# Mutating a minibinder against YciN

The target is protein YciN from Escherichia coli O157:H7.

Target sequence: MNKETQPIDRETLLKEANKIIREHEDTLAGIEATGVTQRNGVLVFTGDYFLDEQGLPTAKSTAVFNMFKHLAHVLSEKYHLVD

Starting binder, 68 residues: SPRALIELLEYLAEEIEKRGLSKVDVAVIEAYVAEAAEKVRGLSREQQERRYRALKEFFEEYLSASNQ

Backbone model:
């Protein structure tokens, strides 16, 4: 049987996303998904990427990018955004 | 468009096709580029060029490490 996604609203989805973030972070907090959009069946999370004052990536930017990629993979298989 | 942005987009398009990146990975990459583009709005052409070049270097390192 093919797996179907369940509908979810934006507020609840962000709560689930941030729960996953806390479960996968080491002791250093700060990464937060503050927005989400849906595009071609993919949930795309956004938030502070911790770019420096010059707009350049930092080591934390890499961690954010990897976490949002993980959220997109995990949550897009479970949910689709409705509103 | 800044020349460095064009070079970044051409690089990403080539890597996406060459590596067969999933639609999930493509969407995340595109969102990151879009966020970076918002951060450079209103900056000088030289500053924009530098930032897009740095972003291309970021993806070069990121994708290189992903190959193991």
């Amino acid at each position: 049987m093919n797996k179907e996604t369940q509908p979810i609203d934006r507020e609840t989805l962000l709560k689930e996303a941030n729960k996953i973030i806390r479960e996968h972070e080491d002791t250093l907090a700060g990464i937060e998904a503050t927005g989400v959009t849906q595009r071609n069946g993919v949930l795309v999370f956004t938030g502070d990427y911790f770019l420096d004052e010059q707009g350049l990536p930092t080591a934390k930017s890499t961690a954010v990018f990897n976490m949002f990629k993980h959220l997109a993979h995990v949550l897009s298989e479970k949910y689709h955004l409705v509103d | 468009s800044p020349r460095a942005l064009i070079e970044l987009l051409e690089y990403l398009a080539e890597e996406i096709e060459k590596r067969g990146l999933s639609k999930v990975d493509v969407a995340v990459i595109e969102a990151y580029v879009a966020e970076a583009a918002e951060k450079v709005r209103g900056l000088s052409r030289e500053q924009q060029e530098r930032r897009y070049r740095a972003l291309k270097e970021f993806f070069e390192e990121y994708l290189s490490a992903s190959n193991q």

All structures and binding effects here are computed estimates that only experiments could confirm.

## V24T + V28A + R51Y

The V24T + V28A + R51Y variant is compared with the starting design, the first baseline. Its predicted binding is judged worse.

In the baseline, V24 on binder helix 2 rests against target V42, A72 and H73, and V28 against target F65 and K69. On helix 3, R51 hydrogen-bonds to target Q54 and lies along the Q54–L56 loop. The variant cannot be placed reliably on the target, and no single mutation can be blamed. The baseline stays.

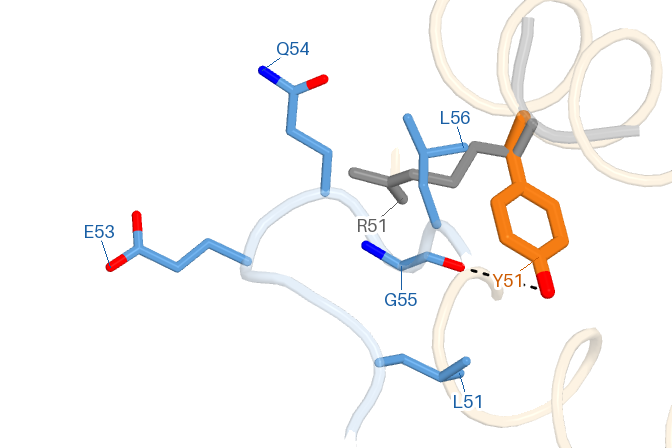
Binder R51Y near target L51, E53, Q54, G55 and L56, with the old side chain gray, the new one orange and target residues blue. Only one of the repeated predictions is pictured each time, with dashes for its possible hydrogen bonds; the text goes by what most predictions agree on, which may be fewer bonds.

## V28A + F58Y

Under V28A + F58Y, the predicted affinity hardly moves.

The smaller A28 still reaches target F65 and K69. On helix 3, Y58 keeps the ring's contacts with target P57 and T62 and adds a hydrogen bond to the latter. Binder Y62 gains packing against target T62 and N66, but D25 loses its salt bridge to target K69 and A27 leaves target V42. These changes may cancel out. Neither mutation is kept.

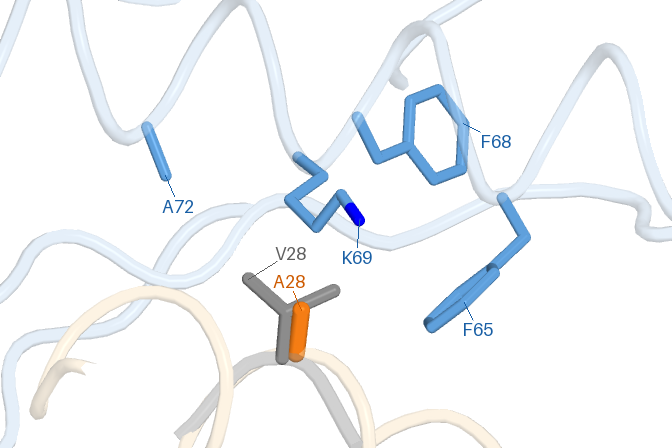
Binder V28A near target F65, F68, K69 and A72.

## V24A + E30A + E35V

Computed for V24A + E30A + E35V: weaker binding to the target.

All three sit on helix 2. V24A shortens a side chain touching target V42, A72 and H73, E30A removes the charge that pairs with target R39, and E35V alters the residue against target Y49. Lost packing or charge pairing could matter, but the modelled complex is too uncertain to tell. The baseline stays.

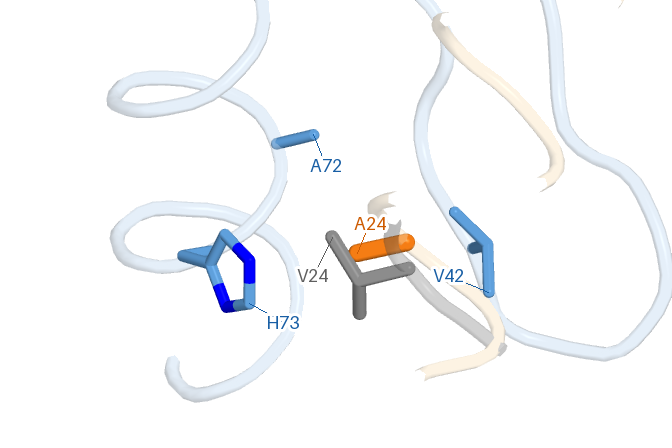
Binder V24A near target V42, A72 and H73.

## V24T + V28A + F58Y

For the V24T + V28A + F58Y variant, the predicted verdict is beneficial.

T24 touches target A72 and H73 but no longer V42, A28 retains target K69, and Y58 rests on target P57 while hydrogen-bonding to target T62. The salt bridge from binder D25 is again lost.

Only V24T separates this variant from the neutral V28A + F58Y, so threonine makes the difference in this background. It resembles valine in shape but carries a hydroxyl, which may suit the partly polar surroundings of target H73, although no new hydrogen bond appears there. All three mutations enter the baseline.

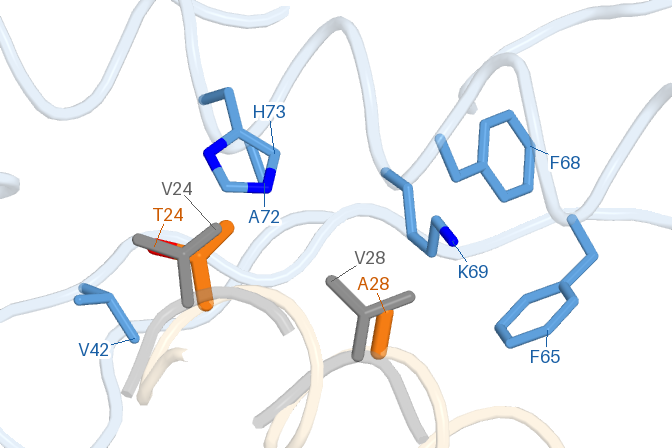
Binder V24T and V28A near target V42, F65, F68, K69, A72 and H73.

## E30G + E35V

In the model, E30G + E35V leaves the binder about as sticky toward the target as before.

G30 gives up the salt bridge to target R39, V35 takes over glutamate's contact with target Y49, and binder I29 loses touch with target F65. The salt bridge seems dispensable here, though one mutation could be masking the other. The baseline is unchanged.

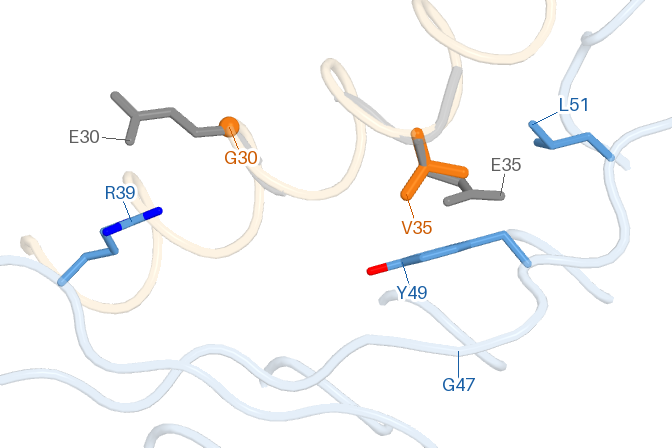
Binder E30G and E35V near target R39, G47, Y49 and L51.

## E30D + A31L

E30D + A31L is evaluated. Predicted verdict: a large loss.

Aspartate shortens the side chain that reaches target R39. Neighbouring binder A31 only grazes target V44, T46 and Y49, and leucine needs much more room. No dependable binding arrangement emerges. Since the variant with glycine at position 30 is tolerated, crowding by L31 is a plausible cause, but it is not tested alone. Both mutations are dropped.

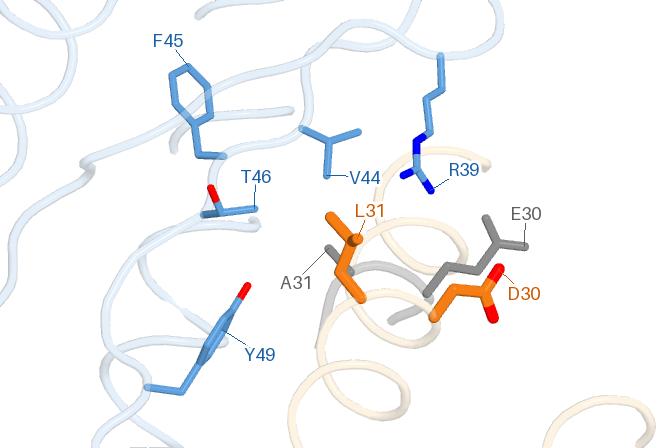
Binder E30D and A31L near target R39, V44, F45, T46 and Y49.

## Y32L

The Y32L variant is compared with the baseline. Its predicted binding is judged far better.

On helix 2, Y32 contacts target Y49, L51 and F65. Leucine keeps the two aromatic partners, while binder F59 loses contact with target F65. Contacts alone therefore do not explain the gain. One inference is that this hydrophobic patch accommodates a purely nonpolar side chain more easily than tyrosine, whose hydroxyl is costly to bury unpaired. Y32L is carried forward.

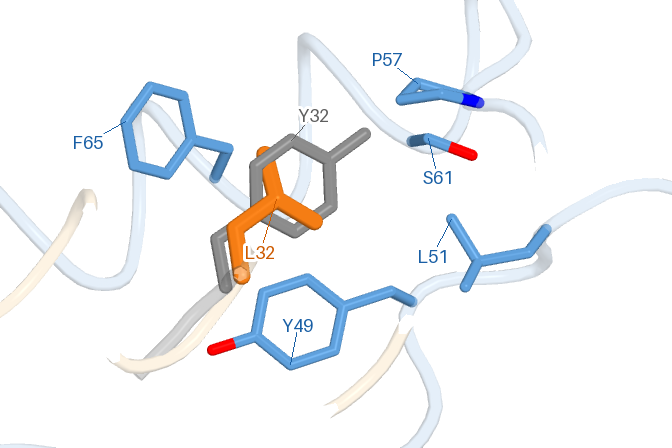
Binder Y32L near target Y49, L51, P57, S61 and F65.

## K23H + R51H

Under K23H + R51H, the predicted affinity moves slightly upward.

On helix 2, K23 hydrogen-bonds to the backbone of target N40 and leans on target V42, whereas H23 merely brushes that valine. At binder position 51, arginine's contacts with target Q54 give way to histidine packing against target G55 and L56. The compact ring may fit this loop well, but the two mutations' contributions cannot be separated. Both join the baseline.

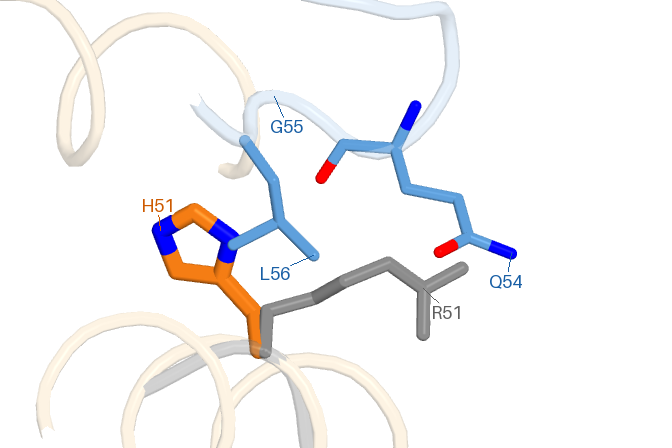
Binder R51H near target Q54, G55 and L56.

## H51Y

Computed for H51Y: much weaker binding to the target.

H51 nestles against target G55 and L56, and with tyrosine the binder has no reliable placement. The longer, rigid side chain probably fits poorly beside a loop that accepts compact histidine or flexible arginine. This agrees with the earlier loss for the variant containing R51Y. H51 stays.

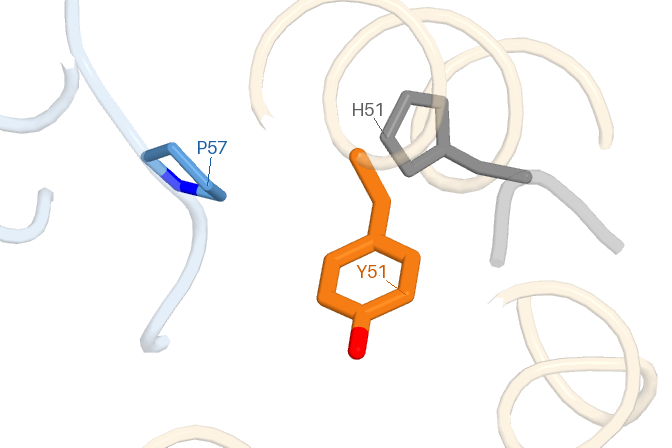
Binder H51Y near target P57, with the old binder laid onto the new pose.

## L32F

For the L32F variant, the predicted verdict is inconsequential.

F32 keeps target Y49 and F65 and also reaches target L51 and P57, while binder F59 regains target F65. The broader contact brings no clear advantage. Because phenylalanine matches leucine, tyrosine's earlier disadvantage more likely comes from its hydroxyl than its ring, although the baselines differ. L32 stays.

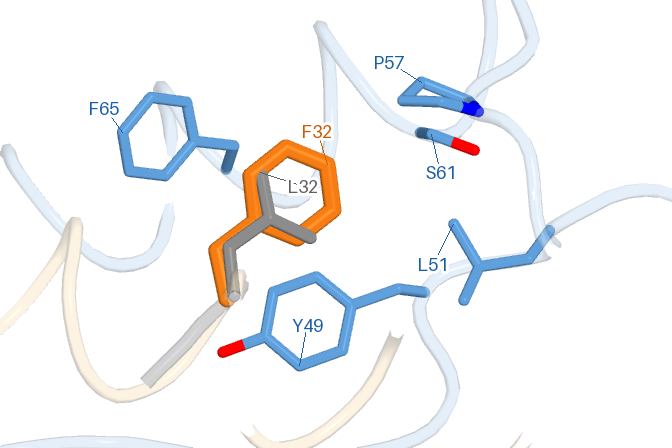
Binder L32F near target Y49, L51, P57, S61 and F65.

## Y58T

Y58T is evaluated. In the model, it renders the binder far less sticky toward the target.

Y58 lays its ring on target P57 and hydrogen-bonds to target T62. Threonine also has a hydroxyl, but it is probably too short to make either contact from helix 3. The variant's position on the target is too uncertain to check this. Y58 stays.

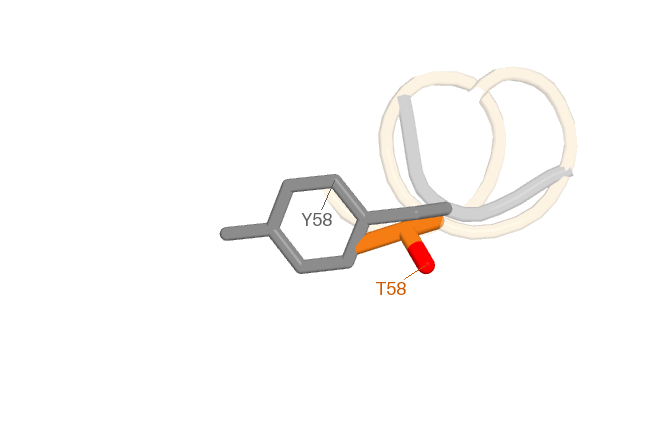
Binder Y58T, with the old binder laid onto the new pose and no target residue close enough to draw.

## L55F

L55F is evaluated. Predicted verdict: a loss.

Both leucine and phenylalanine touch target P57 from helix 3. Elsewhere, binder K39 gains contact with target E53, and binder E30 loses its salt bridge to target R39. That bridge seems dispensable in an earlier variant, so it is an incomplete explanation. The bulkier ring may shift how the helices sit. L55 stays.

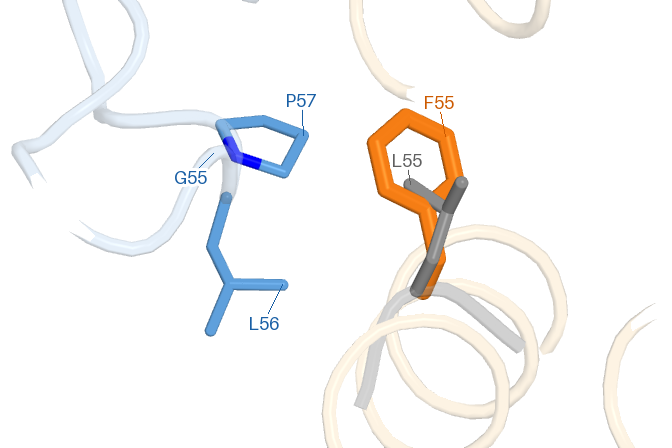
Binder L55F near target G55, L56 and P57.

## A54Q

The A54Q variant is compared with the baseline. Its predicted binding is judged about equivalent.

Either side chain contacts target L56 from helix 3, and binder K39 loses contact with target L51. Glutamine's amide finds no hydrogen-bond partner on the target, suggesting room for a longer residue but little to gain from this one. A54 stays.

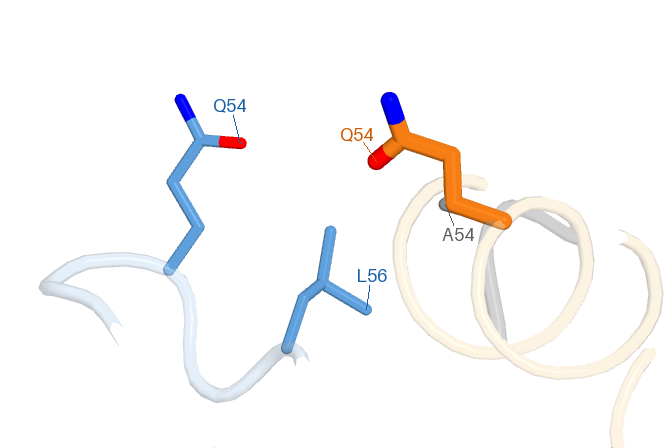
Binder A54Q near target Q54 and L56.

## E35V

Under E35V, the predicted affinity edges upward.

Valine contacts target Y49, as glutamate does, so the contacts do not explain the slight gain. A nonpolar side chain plausibly suits the aromatic ring better than a charged one. In the earlier E30G + E35V variant, glycine or the different background may have hidden this small benefit. E35V joins the baseline.

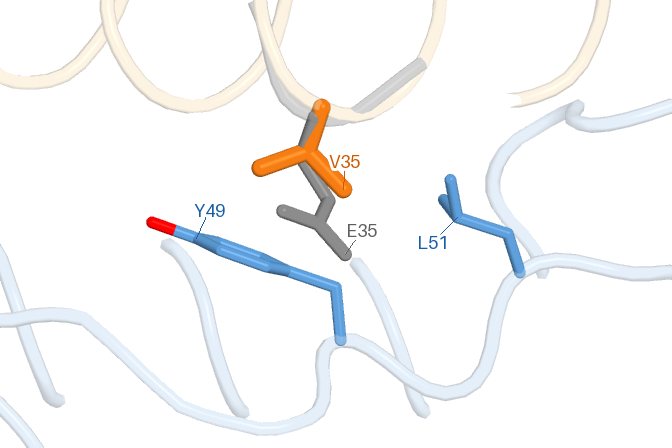
Binder E35V near target Y49 and L51.

## A27Y + I29D + Y62T

Computed for A27Y + I29D + Y62T: much weaker binding to the target.

On helix 2, A27 only skims target V42 and V44, whereas Y27 presses against both, reaches target R39 and hydrogen-bonds to target N40. D29 keeps isoleucine's contact with target F65 and adds a salt bridge to target K69. On helix 3, however, Y62T removes packing against target T62, F65 and N66, along with hydrogen bonds to target N66 and K69.

Losing that tyrosine, placing a charge beside target F65, or both may outweigh the new contacts. None of the three mutations is tested alone, and none is kept.

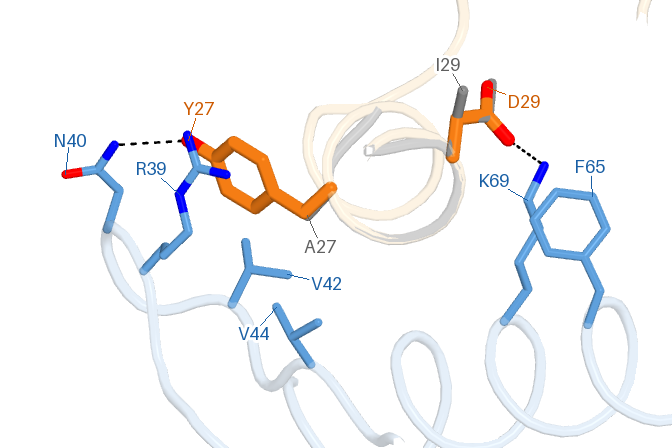
Binder A27Y and I29D near target R39, N40, V42, V44, F65 and K69.

## K23H + V24T + V28A + Y32L + E35V + R51H + F58Y

The best design overall carries these seven mutations. It is predicted to bind far better than the start, with a confidently modelled interface.

Final sequence: SPRALIELLEYLAEEIEKRGLSHTDVAAIEALVAVAAEKVRGLSREQQERHYRALKEYFEEYLSASNQ

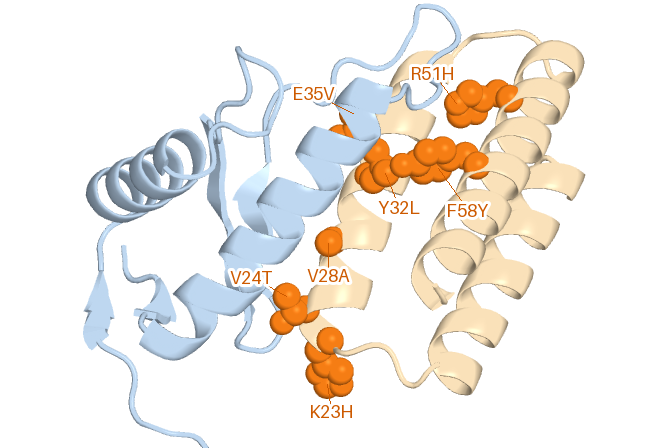
The whole final complex, with the target pale blue, the binder pale orange and side chains that differ from the start as orange spheres.

## What the predictions favor against YciN

On binder helix 2, the predictions favor nonpolar side chains over target Y49 and F65, supplied by A28, I29, L32 and V35. Position 32 shows the clearest preference, for leucine or phenylalanine over tyrosine. Beside target H73, they favor the small, polar T24, with D25 providing a hydrogen bond. The salt bridge from E30 to target R39 appears less important.

On helix 3, they favor compact H51 against target G55 and L56, leucine at 55 against target P57, and an aromatic ring at 58, where tyrosine also hydrogen-bonds to target T62. Binder Y62 combines packing with hydrogen bonds to target N66 and K69 and looks worth preserving, though its role is not isolated.

The predictions disfavor tyrosine at binder positions 32 and 51, phenylalanine at 55 and threonine at 58, as well as E30D + A31L and A27Y + I29D + Y62T. Matching side-chain size and polarity to each patch appears to matter more than adding contacts.